The target is an NB-ARC domain-containing protein from Triticum.

Target sequence: MGLLFVPICNHLSSSLTLLGFSGNQEMERFTKEQEDALHLLVYLQKLKFIDFSKLQSFPAGLQKLTNLKELSVYSCPVVRSLPEDGLPKSLQELNVKYCGNSELKQQCEGLVGIIPNIRL

Starting antibody Fv, numbered sequentially along each chain: VH: QVQLLESGGGLVQPGGSLRLSCAASGFTFDDYFMSWVRQAPGKGLEWVSGISRKRGTTYYADSVKGRFTISRDNSKNTLYLQMNSLRAEDTAVYYCARQEISATGTSYLDYWGQGTLVTVSS VL: QSVLTQPPSASGTPGQRVTISCSGSSSNIGRRDVSWYQQLPGTAPKLLIYKNNERPSGVPDRFSGSKSGTSASLAISGLQSEDEADYYCSAYRFSKFRHVFGGGTKLTVL

Here is the predicted structure of the unmutated complex.
Amino acid sequence: MGLLFVPICNHLSSSLTLLGFSGNQEMERFTKEQEDALHLLVYLQKLKFIDFSKLQSFPAGLQKLTNLKELSVYSCPVVRSLPEDGLPKSLQELNVKYCGNSELKQQCEGLVGIIPNIRL
Amino acid sequence: QVQLLESGGGLVQPGGSLRLSCAASGFTFDDYFMSWVRQAPGKGLEWVSGISRKRGTTYYADSVKGRFTISRDNSKNTLYLQMNSLRAEDTAVYYCARQEISATGTSYLDYWGQGTLVTVSS
Amino acid sequence: QSVLTQPPSASGTPGQRVTISCSGSSSNIGRRDVSWYQQLPGTAPKLLIYKNNERPSGVPDRFSGSKSGTSASLAISGLQSEDEADYYCSAYRFSKFRHVFGGGTKLTVL
Repeated sequence: MGLLFVPICNHLSSSLTLLGFSGNQEMERFTKEQEDALHLLVYLQKLKFIDFSKLQSFPAGLQKLTNLKELSVYSCPVVRSLPEDGLPKSLQELNVKYCGNSELKQQCEGLVGIIPNIRL
Repeated sequence: QVQLLESGGGLVQPGGSLRLSCAASGFTFDDYFMSWVRQAPGKGLEWVSGISRKRGTTYYADSVKGRFTISRDNSKNTLYLQMNSLRAEDTAVYYCARQEISATGTSYLDYWGQGTLVTVSS
Repeated sequence: QSVLTQPPSASGTPGQRVTISCSGSSSNIGRRDVSWYQQLPGTAPKLLIYKNNERPSGVPDRFSGSKSGTSASLAISGLQSEDEADYYCSAYRFSKFRHVFGGGTKLTVL
């Protein structure tokens, strides 16, 4: 999560295509600064959040990542819903396996045929 | 060209049941989300229920959850609303509507049927 | 409150420009596209505007939409007697897969 910082993401923005975070046991939500930093990664193709035990929501503004092909929120048991801002139209795969929430799964099922690959 | 035709409305007593149908034509039915929207006499529009493409994941307004069941038969191009445990406040014209939706969060109801009246009264 | 608020009525004379407001919050209109529906007397609603300002095929360009902050507006220029109808704004709750409608505005053409 230290990489979601505006000076760092501004430096990386032209080269970074894959970003993953894992094993965060404390984070409940993304801060505005973290979201702003993420939005600078305009060439990002793959974004992964793995084993965030307290994370309640997706980061806001994911629709701004216009090159994003894959989004994984994997083993994040308290993420309850899709982001209200929507998902990027470029998205080819959405992975929400091992999140354990029936409401999130039901919402992801509504996007079958709109997003080519949905892993529940 | 796109046509939606509701049927099955009528008079029913409180606690009763009614099944609405919506016959669709002029488009590939199983490629579209479908919704039911109702309008009580002299009142505004209220979204009731929606169903996703193909096999149909279902979504409900809180006011009808547990009492109404939306379904679709893609081989017959028909949308259904099974209404159970009907109450006086369910009295409305019920519209079938086709829904556009995108991953970016945009959605709207681009074609509507003419509606069918449901009256719940003693 | 996730309510979309419209004035209950509006009026104008033929040829005039009329606007109908739709007020929401940062959690709905501030983040969501607005659509507008026209309901002529005794008929079903019809899509009039989508994506804030887009017109479906067959809707005249005298109908226009705009959005600013937490408010949306429907404008009707060159008002005609056949424009007498109820008008509804709507926003979509993407995370809940639910449509929310405003209370409607009855437009009278004098």

The structures and binding outcomes described here are all computed, not measured.

## Variant 1

Heavy A103I, light S95T and light F97M together are superior to the starting design by the score. Heavy position 103, in CDR-H3, keeps its backbone hydrogen bond with target Leu87. Where alanine packs only against target Ile115, isoleucine also reaches Leu87, Pro88, Lys89 and Ile114. In CDR-L3, light Thr95 still hydrogen-bonds to target Glu84, while light Met97 retains only target Gln107 among phenylalanine's partners. Better filling of a largely hydrophobic patch plausibly helps, though no mutation is isolated. This becomes the working design.

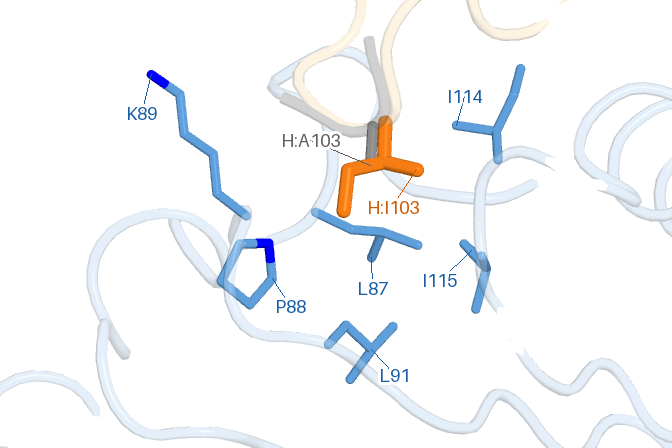
Heavy A103I beside target Leu87, Lys89, Ile114 and Ile115, with the old side chain gray, the new one orange and target residues blue. These views use one predicted model apiece and draw its polar contacts as dashes; the description keeps to bonds found in a majority of the models.

## Variant 2

With heavy S52V, R53G and I103V, computed binding goes down sharply. In CDR-H2, Val52 touches target Gly110 as serine does, but Gly53 gives up arginine's packing and its hydrogen bond to the target Gly113 backbone. The shorter heavy Val103 no longer reaches target Pro88 or Lys89. Trimming two contacting side chains may explain the drop, and the working design stays.

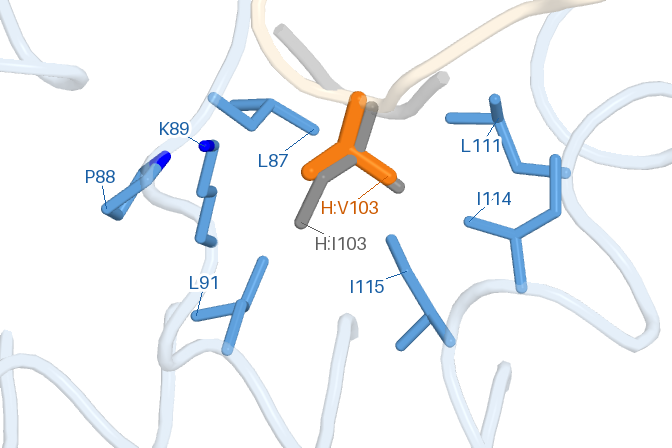
Heavy I103V near target Leu87, Pro88, Lys89 and Ile115.

## Variant 3

Light R31K, R32Y and F94P make a far inferior variant by the score, with no reliable pose predicted. In the working design, the two CDR-L1 arginines form salt bridges with target Asp85 and Glu84, and light Phe94 lies against target Gly86 and Leu111. Proline lacks both an aromatic ring and a backbone NH, so it may suit that spot poorly. All three mutations are discarded.

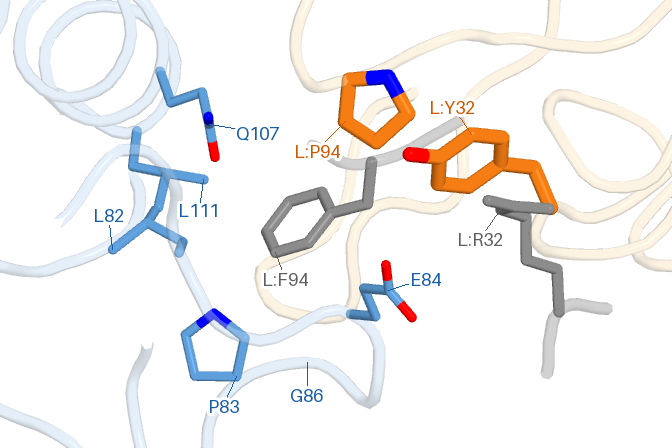
Light F94P and R32Y near target Glu84, Gly86 and Leu111.

## Variant 4

Combining heavy I103P with light R32Y and T95G sends computed binding far down. The model cannot place the antibody confidently, so only the old contacts offer clues. Proline could disturb the backbone pairing of heavy position 103 with target Leu87, while both light mutations replace side chains that engage target Glu84. None is kept.

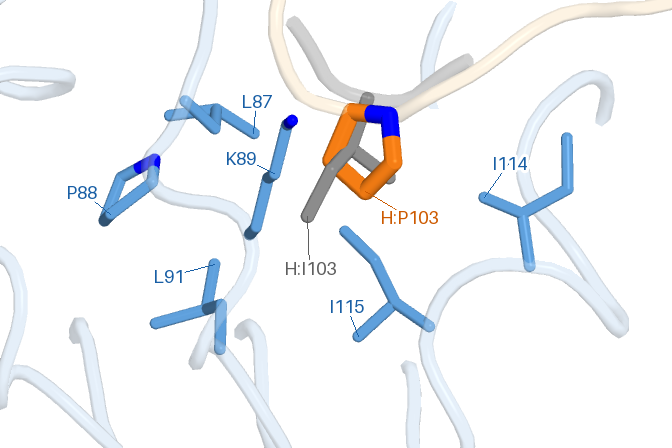
Heavy I103P beside target Leu87, Pro88 and Ile115.

## Variant 5

The variant carrying heavy F33H, heavy R55K and light R31Y is much inferior by the score. Heavy His33, in CDR-H1, swaps packing on target Gly110 for a hydrogen bond to its backbone. Heavy Lys55 loses only a marginal contact. Light Tyr31 still touches target Glu84 but, being uncharged, forfeits the salt bridge to Asp85. That charge pair or the heavy Phe33 ring may be what is missed, and both stay.

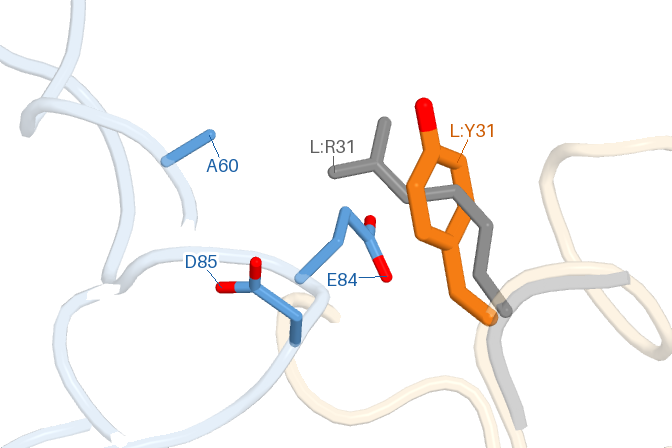
Light R31Y near target Glu84 and Asp85.

## Variant 6

Heavy I101L alone makes computed binding go up. Isoleucine at this CDR-H3 position only grazes target Leu111 and Ile114, whereas leucine packs against Ile114. The two are isomers, so the gain probably comes from shape: branching farther from the backbone seems to fit better. The improvement comes despite the loss of salt bridges from light Arg32 to target Glu84 and from light Lys96 to target Glu103; light Arg32 now hydrogen-bonds to the target backbone instead. Heavy Leu101 joins the working design.

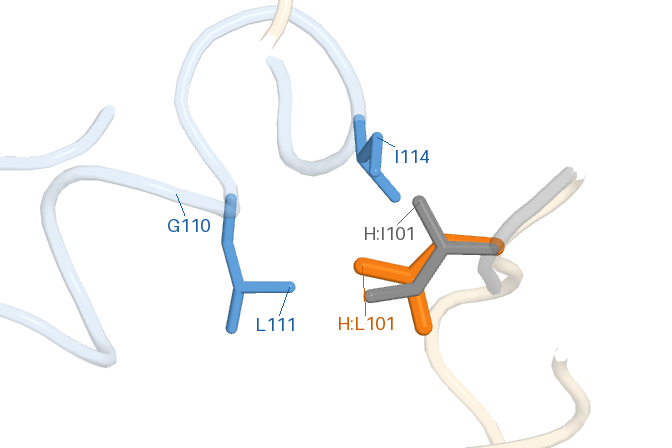
Heavy I101L beside target Leu111 and Ile114.

## Variant 7

After heavy R53N, computed binding is essentially unchanged. Asparagine loses arginine's hydrogen bond to target Gly113 and only brushes the surface. Meanwhile heavy Phe33, Lys54 and Arg55 gain contacts with target Ile114, Gly113 and Val112, respectively, which may compensate. The arginine thus looks replaceable, but the working design keeps it.

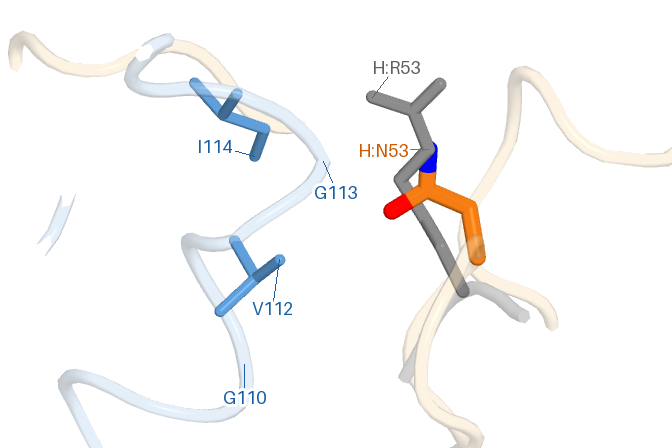
Heavy R53N near target Gly110, Gly113 and Ile114.

## Variant 8

Computed binding goes down steeply with heavy Y59M, light S27D and light R32G. None of the new residues holds a steady contact. Heavy Tyr59, in CDR-H2, had packed on target Gln106 and hydrogen-bonded to the backbone of Gln106 and Gly110; the neighboring bond from heavy Thr58 disappears too. Light Gly32 abandons target Glu84, and light Asp27 may be repelled by that acid. With two regions weakened at once, the blame cannot be divided, and the variant is dropped.

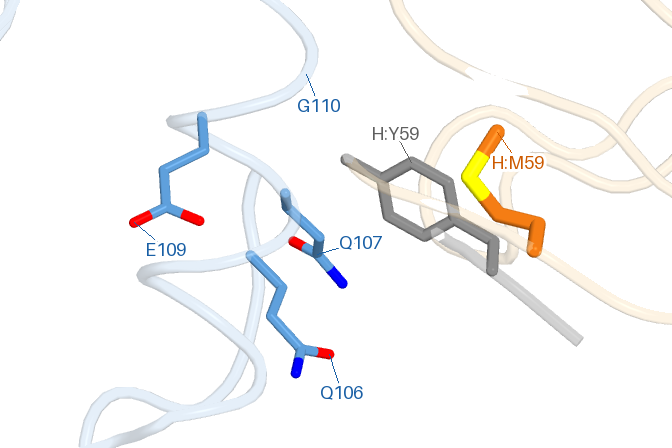
Heavy Y59M beside target Gln106 and Gly110.

## Variant 9

Heavy F33Y, Y59L and G105D prove far inferior by the score. No trustworthy pose emerges. Heavy Phe33 and Tyr59 normally meet the target helix around Gly110, and these mutations add a hydroxyl to one ring and remove the other ring. Heavy Asp105 also brings a negative charge near target Gly86, next to an acidic stretch. Any of these could hurt, and none is carried forward.

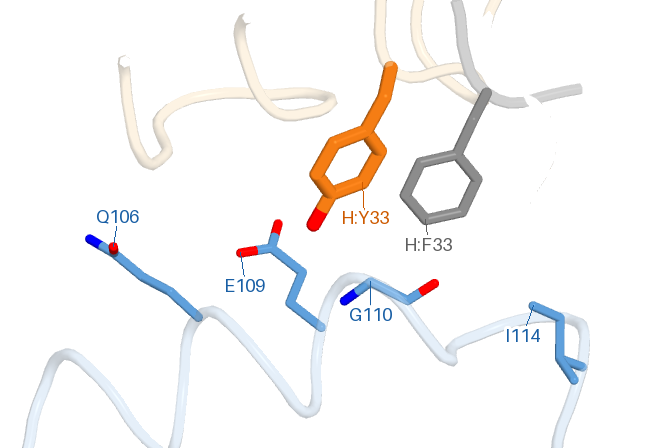
Heavy F33Y near target Gly110 and Ile114.

## Variant 10

Introducing heavy S52H, heavy T57H and light R31Y drives computed binding far down, leaving the pose uncertain. The small heavy Ser52 and Thr57 sit by the target helix, with threonine hydrogen-bonding to Glu109, so two histidine rings may crowd it. Light Tyr31 again removes the charge that pairs with target Asp85. The working design stands.

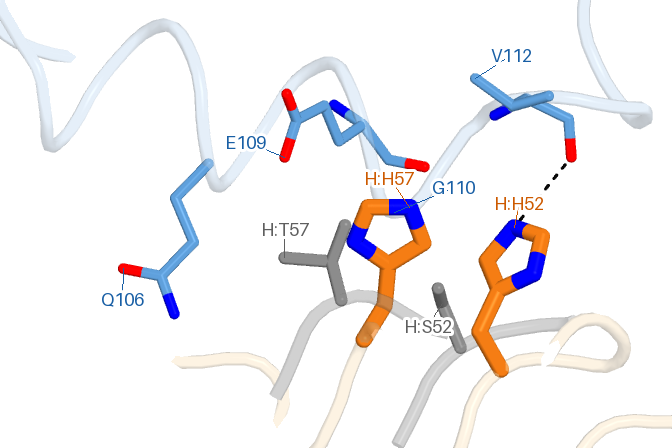
Heavy S52H and T57H near target Gln106, Glu109 and Gly110.

## Variant 11

By the score, heavy T104I with light S27A and R31S is greatly inferior. Heavy Ile104 packs on target Lys89 just as threonine does, and light Ala27 loses only a faint contact. The clearer change is electrostatic: light Ser31 cannot form the salt bridge to target Asp85, and the bridge from light Arg93 to target Glu84 also vanishes. This suggests that the acidic loop favors positive partners, so the variant is set aside.

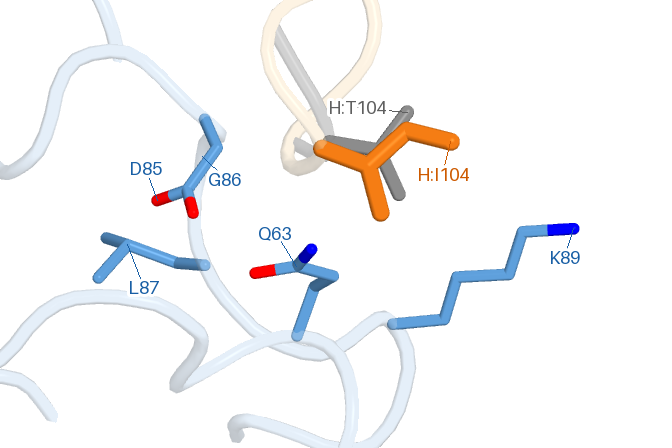
Heavy T104I near target Leu87 and Lys89.

## Variant 12

Heavy Y59D, L101F and I103F take computed binding down by a wide margin. The prediction yields no dependable complex. Aspartate replaces the heavy Tyr59 ring with a negative charge near target Glu109, while two new rings must fit by the patch around target Ile114 and Ile115. The result cannot show whether either phenylalanine would work alone. The working design is retained.

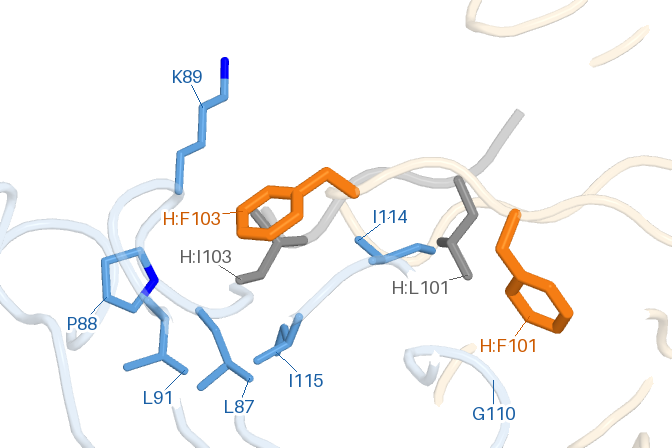
Heavy I103F and L101F beside target Leu87, Ile114 and Ile115.

## Variant 13

Heavy Y59L, T104V and G105V are likewise far inferior by the score, and the binding mode is unresolved. Heavy Tyr59's ring is lost again. Valine matches threonine's shape at heavy 104, beside target Lys89, but at heavy 105 it may restrict a bend that glycine allows. These mutations are left behind.

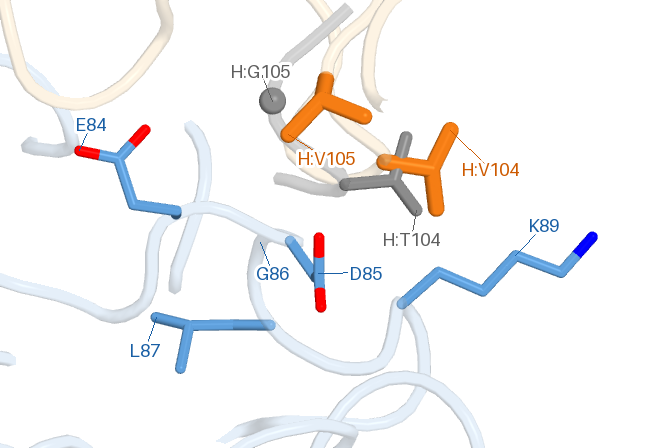
Heavy T104V and G105V near target Gly86, Leu87 and Lys89.

## Variant 14

With heavy I103W, light R32I and light Y92F, computed binding goes up. Heavy Trp103 keeps the backbone pairing with target Leu87 and the packing on Leu87, Lys89, Leu91 and Ile115. It adds target Ile114 and Pro116, plus a hydrogen bond to the Pro88 backbone. Light Ile32 loses arginine's hydrogen bonds but still packs on target Glu84, which light Phe92, like tyrosine, hardly reaches. The salt bridge from light Lys96 to target Glu103 returns. Tryptophan's broad ring and polar NH are the likeliest source of the gain, though it is not tested alone. All three enter the working design.

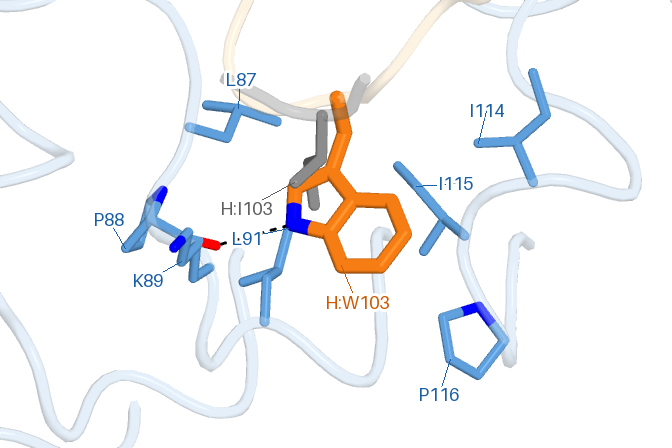
Heavy I103W among target Leu87, Pro88, Leu91, Ile114, Ile115 and Pro116.

## Variant 15

Heavy Y59F is about level with the working design by the score. Removing the hydroxyl eliminates the hydrogen bonds to target Gln106 and Gly110, but the ring still packs on Gln106. Since every variant with a nonaromatic residue here fares badly, the ring may matter more than the hydroxyl, although those variants carry other mutations too. Tyrosine stays.

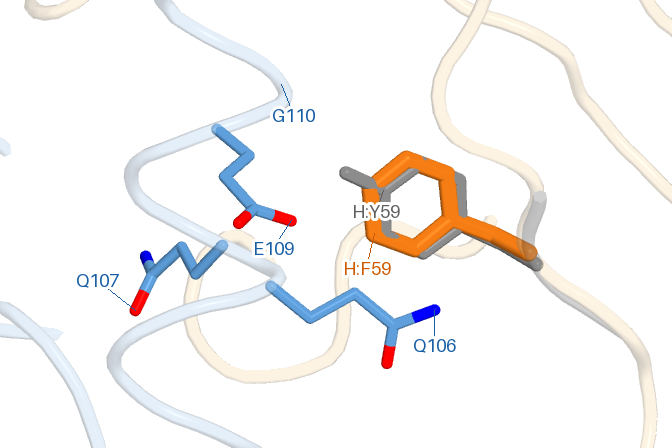
Heavy Y59F beside target Gln106 and Gly110.

## Variant 16

Heavy R53I, heavy T104N and light F94K bring computed binding down heavily. Light Lys94 engages target Glu84 but gives up phenylalanine's packing on Leu82, Gly86 and Leu111. Heavy Asn104 leaves target Lys89, and neighboring heavy Trp103 loses its backbone bond with target Leu87. Heavy Ile53 loses the hydrogen bond to target Gly113, a loss tolerated earlier with asparagine. The disturbed CDR-L3 and CDR-H3 contacts are therefore the likelier causes, and the variant is not adopted.

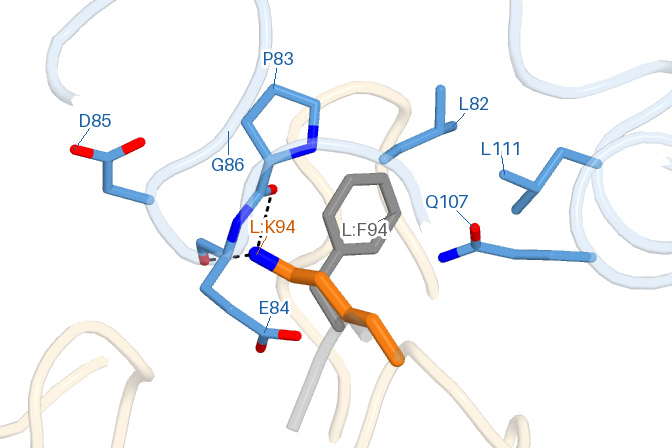
Light F94K near target Leu82, Glu84, Gly86 and Leu111.

## What the predictions favor

The best design is variant 14, far superior to the start by the score and with a confidently predicted interface. It carries heavy I101L and A103W and light R32I, Y92F, S95T and F97M.

Final sequence: VH: QVQLLESGGGLVQPGGSLRLSCAASGFTFDDYFMSWVRQAPGKGLEWVSGISRKRGTTYYADSVKGRFTISRDNSKNTLYLQMNSLRAEDTAVYYCARQELSWTGTSYLDYWGQGTLVTVSS VL: QSVLTQPPSASGTPGQRVTISCSGSSSNIGRIDVSWYQQLPGTAPKLLIYKNNERPSGVPDRFSGSKSGTSASLAISGLQSEDEADYYCSAFRFTKMRHVFGGGTKLTVL

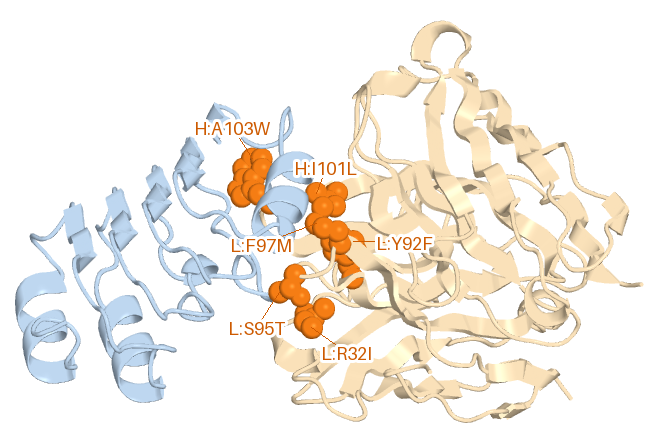
The final complex, with the target pale blue, the binder pale orange and side chains that differ from the start as orange spheres.

The predictions favor filling the target's hydrophobic patch around Leu87, Leu91, Ile114 and Ile115, with tryptophan at heavy 103, its backbone paired to target Leu87, and leucine at heavy 101. Along the target helix from Gln106 to Leu111, they favor aromatic rings at heavy 33, heavy 59 and light 94, and small residues at heavy 52 and 57. At target Glu84 and Asp85, they favor arginine at light 31 and 93 and hydrogen bonding from light Thr95. Light 32 needs no charge, and heavy 53 tolerates asparagine.

The changes to avoid, inferred from combined mutations, are proline at heavy 103 or light 94, lost rings along the helix, added bulk or charge at heavy Gly105, and replacement of light Arg31.